Scientist: The target is a C-type lectin domain-containing protein from Ostreidae: MIRIFCFVVLVTVASTERACDNGWLPYNNHCYWLSPSPLSFNNAVDICSKKGSNLIEIKDAAEEKWVFLQSRIRRYKTFWIGLTDVVNQNEYVYSSSGTKPIYTNWDKGQPQIGTKEDCAALPIDRKKWHDYPCSSKLQYICRKPANHYV

The starting nanobody, numbered sequentially like the target, is: QVQLVESGGGLVQAGGSLRLSCAASGRTSGLKTMGWFRQAPGKERESVAAISLSGGSTHYADSVKGRFTISRDNSKNTVYLQMNSLKPEDTAVYYCAAGLFYIAFRESFFDYWGQGTQVTVSS

This is the structural model for those sequences.
């Protein structure tokens, strides 16, 4: 009786819980939501926050490659990256933590010094990061931890 | 839907002190930073001080370093600006602002603004 109950409980729990909510794509113990329409940087940050997530902060080349593929499938032209120079001009930090990134993929001559382009984005045709005016309306990607490890 | 209310402004003699308060109310769950800005007559508004509501890290304009201190209470929704050794050039309307970034200092990164409180420093 006890062994049968424990076996049934384990199977039921494993079969009923998804790694990510509907509309979110799983990757490497995180969930990604790709926007259906563009927003300004601050509005994108706000929407991701309301979803219990953050605007994407690309951590490494493998994550970048995967996210880039997903964005191409959805016909994105450019999407926001959670990096800004909100404290000191031309010193980009993660928007969620204020810490400097370890991984970067800036295009040659980027970020542009002395412009009003204060927010980082990834143009699909360039494959490398550029800064844009934070008021630009671009697609965005929210990221949060998975509900459980898969 | 965030409301910011400043208090503590007034008239003070040079060398004196004031403490400004800013209380945030409404839908505050997304706020991550708060700060103080000031605008003197005929001048552009400038950043004075900012604080992270989660980590407590701070930033100051060079003109106020060592004289002004930004702080927060345990609620994370109220910030203070302690202004010491006040000078006539500190005379301005002081605005509280709040934003969605972990920490910000530059004006364009603040989404919510108070109505301002006057600080006047007499010589």
């Amino acid at each position: 009786m006890i062994r049968i109950f424990c076996f049934v409980v384990l199977v039921t729990v494993a079969s009923t819980e998804r790694a990510c909510d509907n509309g979110w794509l799983p990757y490497n113990n995180h969930c990604y939501w790709l926007s259906p329409s563009p927003l300004s940087f601050n509005n994108a940050v706000d929407i991701c926050s309301k979803k219990g997530s953050n605007l994407i902060e690309i951590k490494d080349a493998a994550e970048e490659k995967w996210v880039f593929l997903q964005s191409r499938i959805r016909r994105y032209k450019t999407f926001w990256i959670g990096l800004t120079d909100v404290v000191n001009q031309n010193e980009y930090v993660y928007s969620s933590s204020g810490t400097k990134p370890i991984y970067t993929n800036w295009d040659k001559g980027q970020p542009q010094i002395g412009t009003k382009e204060d927010c980082a984005a990834l143009p699909i045709d360039r494959k490398k990061w550029h800064d844009y005016p934070c008021s630009s309306k671009l697609q965005y990607i929210c990221r949060k931890p998975a509900n459980h490890y898969v | 839907q965030v409301q910011l209310v400043e208090s503590g402004g007034g008239l003070v003699q040079a060398g004196g002190s004031l403490r400004l308060s800013c209380a945030a109310s409404g839908r505050t769950s997304g706020l991550k930073t708060m700060g103080w800005f000031r605008q003197a007559p005929g001048k552009e508004r400038e950043s004075v001080a900012a604080i992270s509501l989660s980590g407590g890290s701070t930033h100051y304009a060079d003109s106020v370093k060592g004289r002004f201190t930004i702080s927060r209470d345990n609620s994370k929704n109220t910030v203070y600006l302690q202004m010491n050794s006040l000078k006539p050039e500190d005379t301005a309307v002081y605005y509280c602002a709040a934003g969605l970034f972990y920490i910000a200092f530059r004006e364009s990164f603040f989404d919510y603004w108070g109505q301002g409180t006057q600080v006047t420093v007499s010589s």

All structures and outcomes here are computed, not measured.

The first round changes binder glycine 30 to serine in CDR1, plus leucine 100 to histidine and isoleucine 103 to phenylalanine in CDR3. Leu100 rests against target Asp46; the others only graze the target. Does predicted binding suffer?

Colleague: No, it is far stronger, and this becomes the baseline. His100 makes a backbone hydrogen bond with target Asn42, and binder Tyr102 now engages target Phe41, Asn42 and Thr84. Ser30 and Phe103 add little contact. Better loop seating may explain it, but no single mutation can take credit.

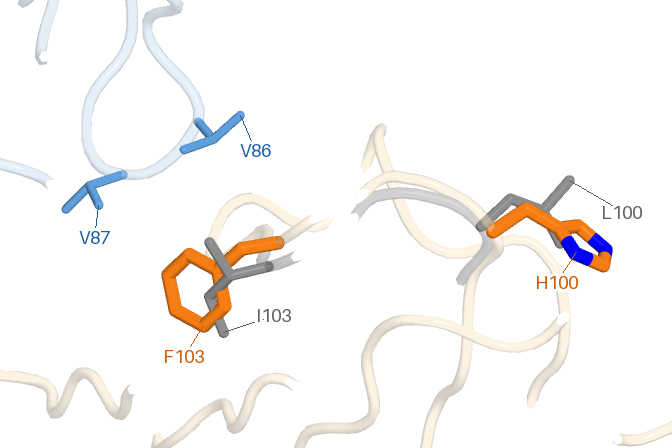
Leucine 100 to histidine and isoleucine 103 to phenylalanine, with old side chains gray, new ones orange, and target Val86 and Val87 blue. Throughout, dashed lines are the polar contacts of just the one model drawn; some don't hold up in repeat predictions, and the text doesn't count them.

Scientist: Do serine 108 to valine and phenylalanine 109 to tyrosine strengthen binding? Ser108 has no lasting contact; Phe109 lies against target Val86 and Asp118.

Colleague: No, predicted binding weakens greatly. Val108 stays unengaged and Tyr109 adds a hydrogen bond to target Asp118, but binder Phe101 loses packing, which may outweigh it.

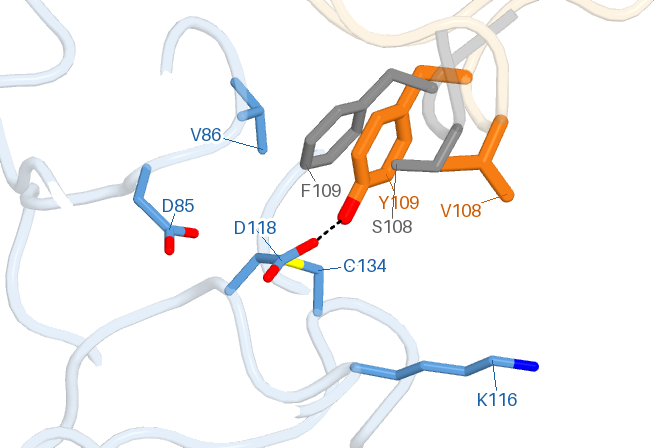
Serine 108 to valine and phenylalanine 109 to tyrosine, with target Val86 and Asp118.

Scientist: Histidine 100 to proline, tyrosine 102 to serine and phenylalanine 103 to isoleucine: gain, loss or wash? His100 bonds to target Asn42, Tyr102 packs broadly around target Phe41, and Phe103 skims the surface.

Colleague: A large predicted loss, with no reliable placement of the binder. Proline may constrain the loop while serine gives up packing, but that is conjecture.

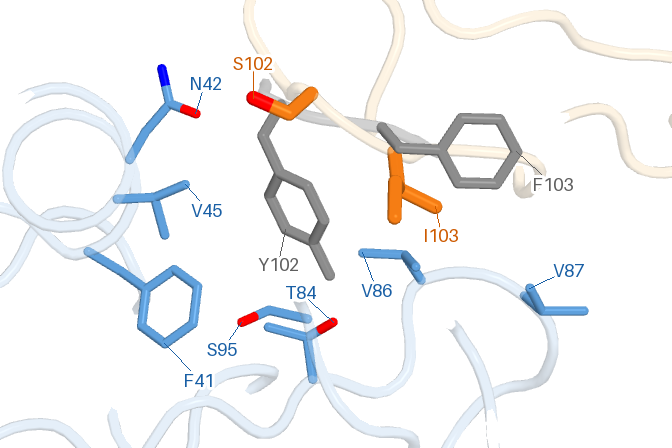
Tyrosine 102 to serine and phenylalanine 103 to isoleucine, overlaid on the earlier pose near target Phe41 and Val86.

Scientist: Take phenylalanine 101 to valine and tyrosine 102 to glutamine. Both rings touch target Phe41, Thr84 and Val86. Would you say this variant binds more poorly?

Colleague: No, it is predicted to bind more strongly and becomes the baseline. The pose shifts: Val101 touches target Phe41 and Asn42, while Gln102 makes little contact. Binder Ser30 and His100 now hydrogen-bond to target Asp46, and binder Lys32 trades its salt bridge there for a bond to target Ser49. These polar contacts may repay the lost packing.

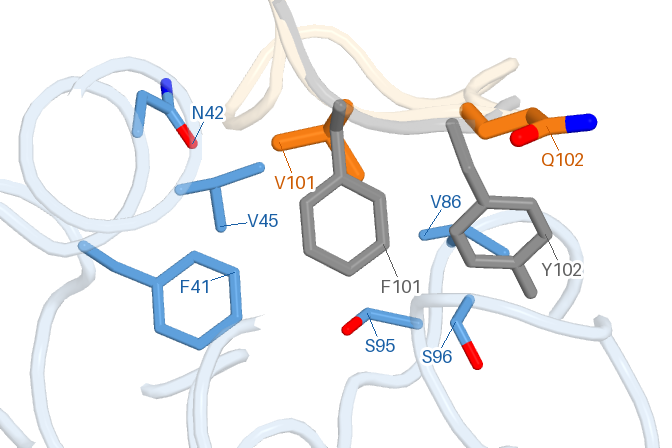
Phenylalanine 101 to valine and tyrosine 102 to glutamine, overlaid in the new pose near target Phe41 and Asn42.

Scientist: Do serine 30 to glutamate and phenylalanine 105 to isoleucine improve binding? Ser30 bonds to target Asp46; Phe105 pairs backbones with target Val86 and touches Val87.

Colleague: No, modelled binding falls sharply. Ile105 keeps those contacts. Glu30 reaches target Ser49 and Lys50 but puts negative charge beside Asp46, so repulsion is a plausible cause.

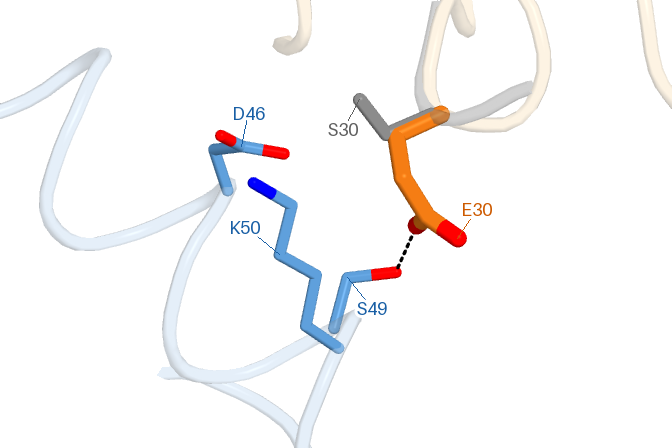
Serine 30 to glutamate, with target Asp46, Ser49 and Lys50.

Scientist: Serine 30 to glutamate, histidine 100 to asparagine and arginine 106 to valine: gain, loss or wash? Ser30 and His100 bond to target Asp46; Arg106 forms salt bridges with target Asp85 and Asp118.

Colleague: A large predicted loss, without a trustworthy pose. Adding an acid and removing a positive charge probably suits this acidic surface poorly.

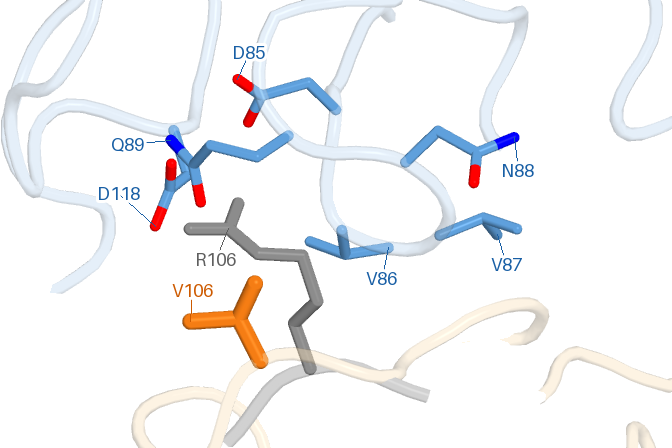
Arginine 106 to valine, with target Asp85 and Asp118.

Scientist: Now serine 30 to proline and phenylalanine 103 to threonine. Ser30 bonds to target Asp46, and Phe103 now covers target Ser97 and Gly98. Is binding poorer?

Colleague: Yes, far poorer in the prediction. Pro30 touches target Lys50 but lacks serine's hydroxyl, and Thr103 only brushes target Val86 and Val87. Either lost interaction could matter.

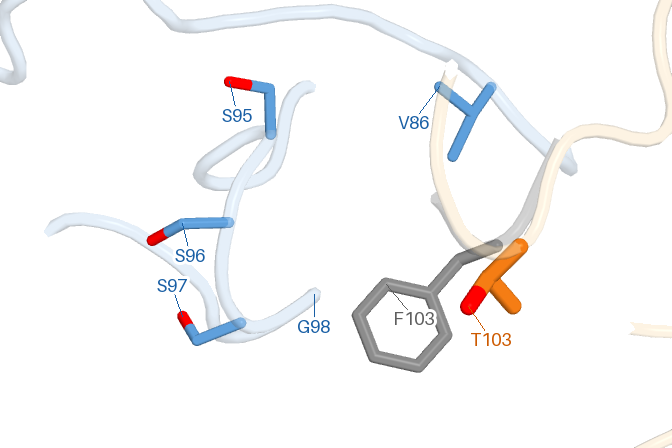
Phenylalanine 103 to threonine, with target Ser97 and Gly98.

Scientist: Do glutamine 102 to tyrosine and phenylalanine 103 to leucine bring stronger binding? Gln102 grazes target Val86, Ser95 and Ser96; Phe103 covers target Ser97 and Gly98.

Colleague: No, computed binding is much weaker. Tyr102 takes over the target's Ser95 to Gly98 stretch, and Leu103 hardly engages. Bonds to target Asp46 and Ser49 disappear, suggesting a cost elsewhere.

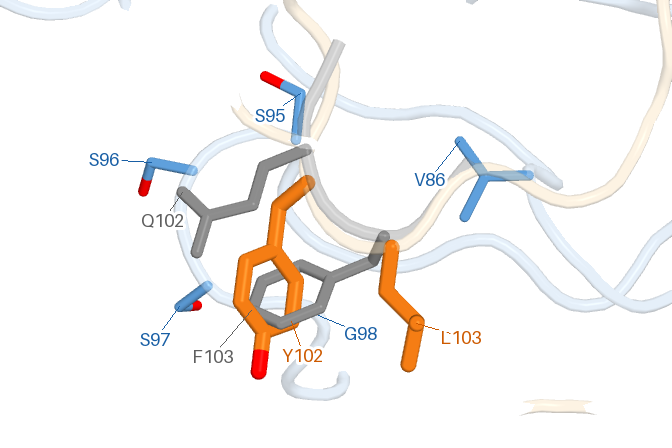
Glutamine 102 to tyrosine and phenylalanine 103 to leucine, with target Ser95 through Gly98.

Scientist: Phenylalanine 109 to valine alone: gain, loss or wash? The ring touches target Thr84, Asp85, Val86, Asp118, Cys119 and Cys134.

Colleague: A predicted loss. Val109 keeps target Val86 and Cys134 and adds a backbone bond to Asn42. However, binder His100 and Arg106 lose hydrogen bonds to target Asp46 and Asp85 respectively, which may be responsible.

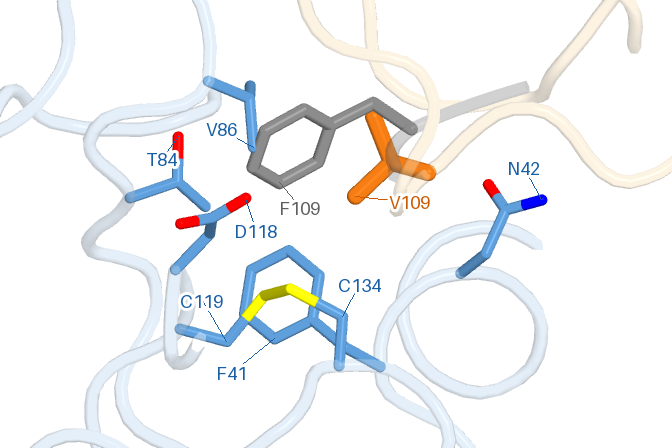
Phenylalanine 109 to valine, with target Asn42, Val86 and Cys134.

Scientist: And phenylalanine 109 to alanine, starting from those same ring contacts? In your opinion, does it bind more poorly?

Colleague: No, it is expected to bind more strongly and becomes the baseline. Ala109 touches only target Val86, while binder Ser108 gains target Cys134 and binder Phe103 gains target Ser96. Given valine's result, shrinking alone is no explanation; perhaps alanine lets the loop settle where branched valine cannot.

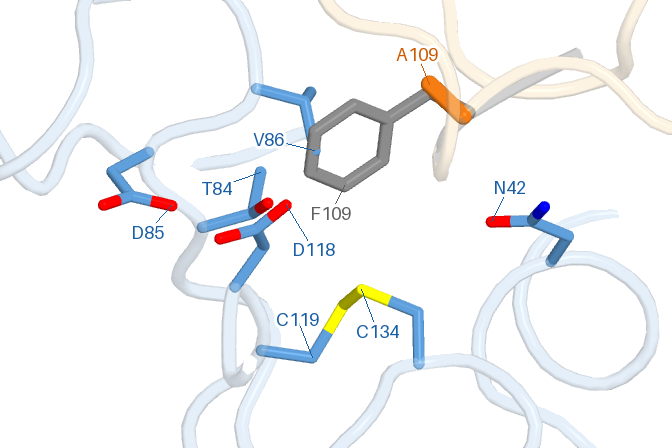
Phenylalanine 109 to alanine, with target Val86, Asp118 and Cys134.

Scientist: Does serine 108 to glycine strengthen binding? Ser108 now hydrogen-bonds to target Asp118, touches Cys134 and has a backbone bond with Asn42.

Colleague: No, predicted binding drops steeply, despite a new salt bridge from binder Glu44 to target Lys116. Gly108 retains only the backbone bond, so serine's side chain probably matters.

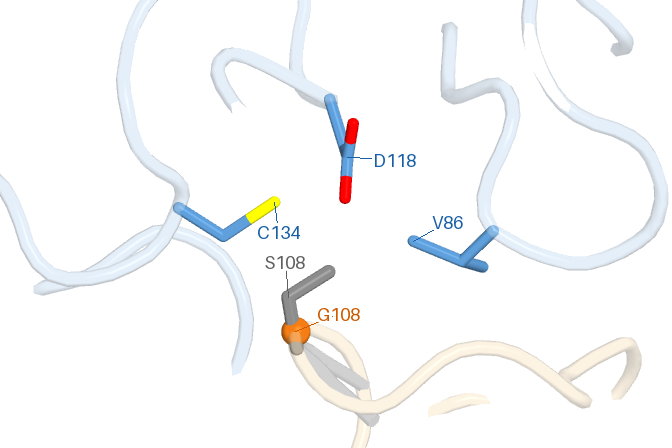
Serine 108 to glycine, with target Asp118 and Cys134.

Scientist: Arginine 27 to tyrosine, phenylalanine 103 to leucine and arginine 106 to lysine: gain, loss or wash? Arg27, in CDR1, sits near the like-charged target Lys50. Phe103 covers target Ser96 to Gly98, and Arg106 bridges target Asp85 and Asp118.

Colleague: A computed loss. Tyr27 is unengaged, Leu103 keeps only target Ser97, and Lys106 holds target Asp118 but loses Asp85. Those losses may outweigh any relief from repulsion.

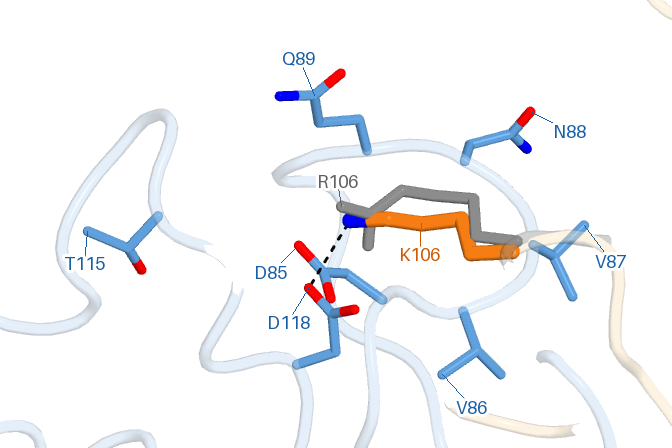
Arginine 106 to lysine, with target Asp85 and Asp118.

Scientist: Consider serine 108 to tyrosine, where serine contacts target Asn42, Asp118 and Cys134. Is that weaker than the baseline?

Colleague: Yes, predicted binding is far weaker. Tyr108 keeps the backbone bond and leans on target Lys116, leaving Asp118 and Cys134. Its hydroxyl probably sits too far out to replace serine's.

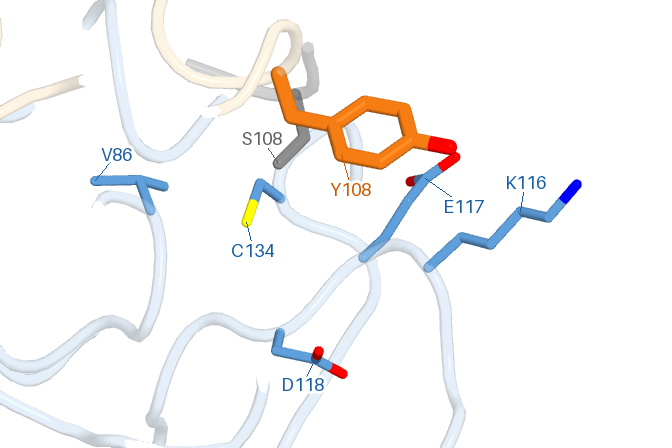
Serine 108 to tyrosine, with target Lys116, Asp118 and Cys134.

Scientist: Do serine 30 to lysine and alanine 104 to methionine improve binding? Ser30 now only brushes target Asp46 and Lys50, and Ala104 skims target Val86 and Val87.

Colleague: No, modelled binding is much weaker. No dependable pose emerges, so contacts cannot explain why.

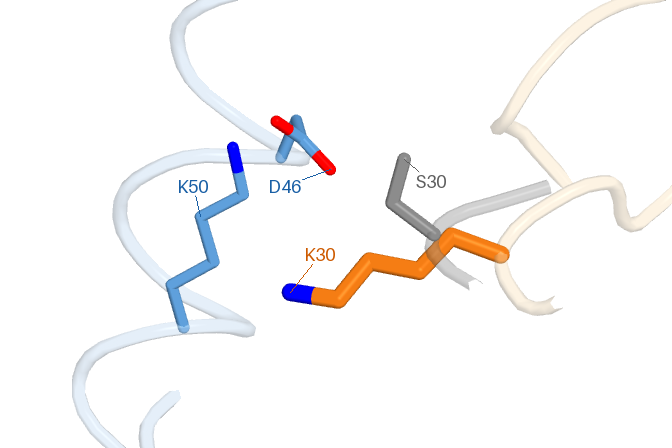
Serine 30 to lysine, with target Asp46 and Lys50.

Scientist: Phenylalanine 103 to glutamine, arginine 106 to lysine and alanine 109 to glycine: gain, loss or wash? On the target, Phe103 covers Ser96 to Gly98, Arg106 bridges Asp85 and Asp118, and Ala109 touches Val86.

Colleague: A large predicted loss. Lys106 keeps the salt bridges but loses the bond to target Asp85's backbone, while Gln103 and Gly109 make only glancing contact. Reduced packing may contribute.

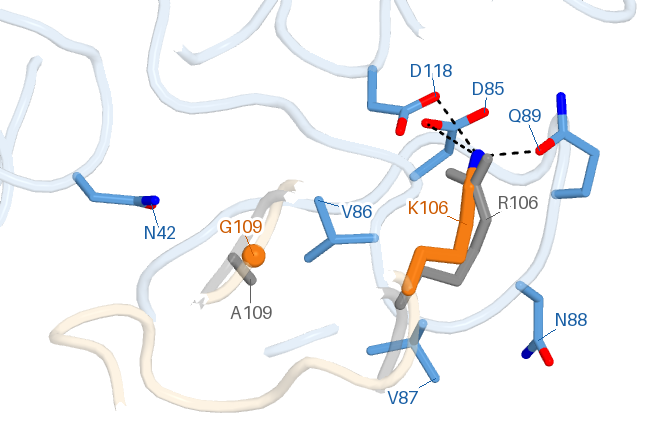
Arginine 106 to lysine and alanine 109 to glycine, with target Asp85, Val86 and Asp118.

Scientist: Take alanine 104 to threonine, arginine 106 to serine and serine 108 to arginine. Ala104 skims target Val86 and Val87; Arg106 and Ser108 both hold target Asp118. Is binding poorer?

Colleague: Yes, far poorer by prediction, and the pose is uncertain. Arginine at 108 presumably cannot replace the original arrangement around that acid.

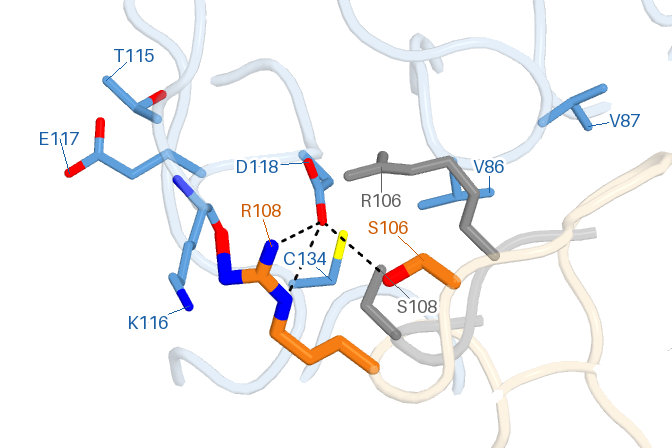
Arginine 106 to serine and serine 108 to arginine, with target Val86 and Asp118.

Scientist: Which design comes out best?

Colleague: The one carrying Ser30, His100, Val101, Gln102, Phe103 and Ala109. It has a confidently modelled interface and far stronger predicted binding than the start: QVQLVESGGGLVQAGGSLRLSCAASGRTSSLKTMGWFRQAPGKERESVAAISLSGGSTHYADSVKGRFTISRDNSKNTVYLQMNSLKPEDTAVYYCAAGHVQFAFRESAFDYWGQGTQVTVSS

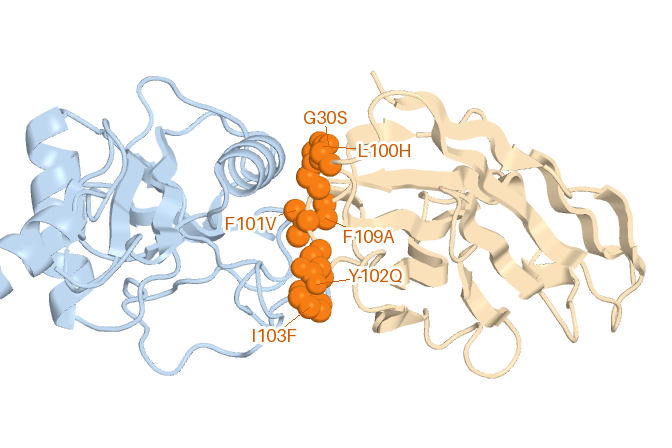
The final complex, with the target pale blue, the binder pale orange and changed side chains as orange spheres.

Scientist: So what does this target want from a binder?

Colleague: The predictions favor an interface carried by CDR3. Arg106 pairs with target Asp85 and Asp118, small polar Ser108 bonds to target Asp118, and the backbone at 105 and 106 pairs with target Val86. Around them, aromatic Phe103 covers target Ser96 to Gly98, hydrophobic Val101 meets target Phe41 and Asn42, and His100 rests on target Asp46.

Single mutations give the clearest advice: serine over glycine or tyrosine at 108, and alanine over phenylalanine or valine at 109. Less certainly, because those mutations come in combinations, the predictions favor keeping Phe103 and Arg106 and avoiding charge or proline at binder position 30.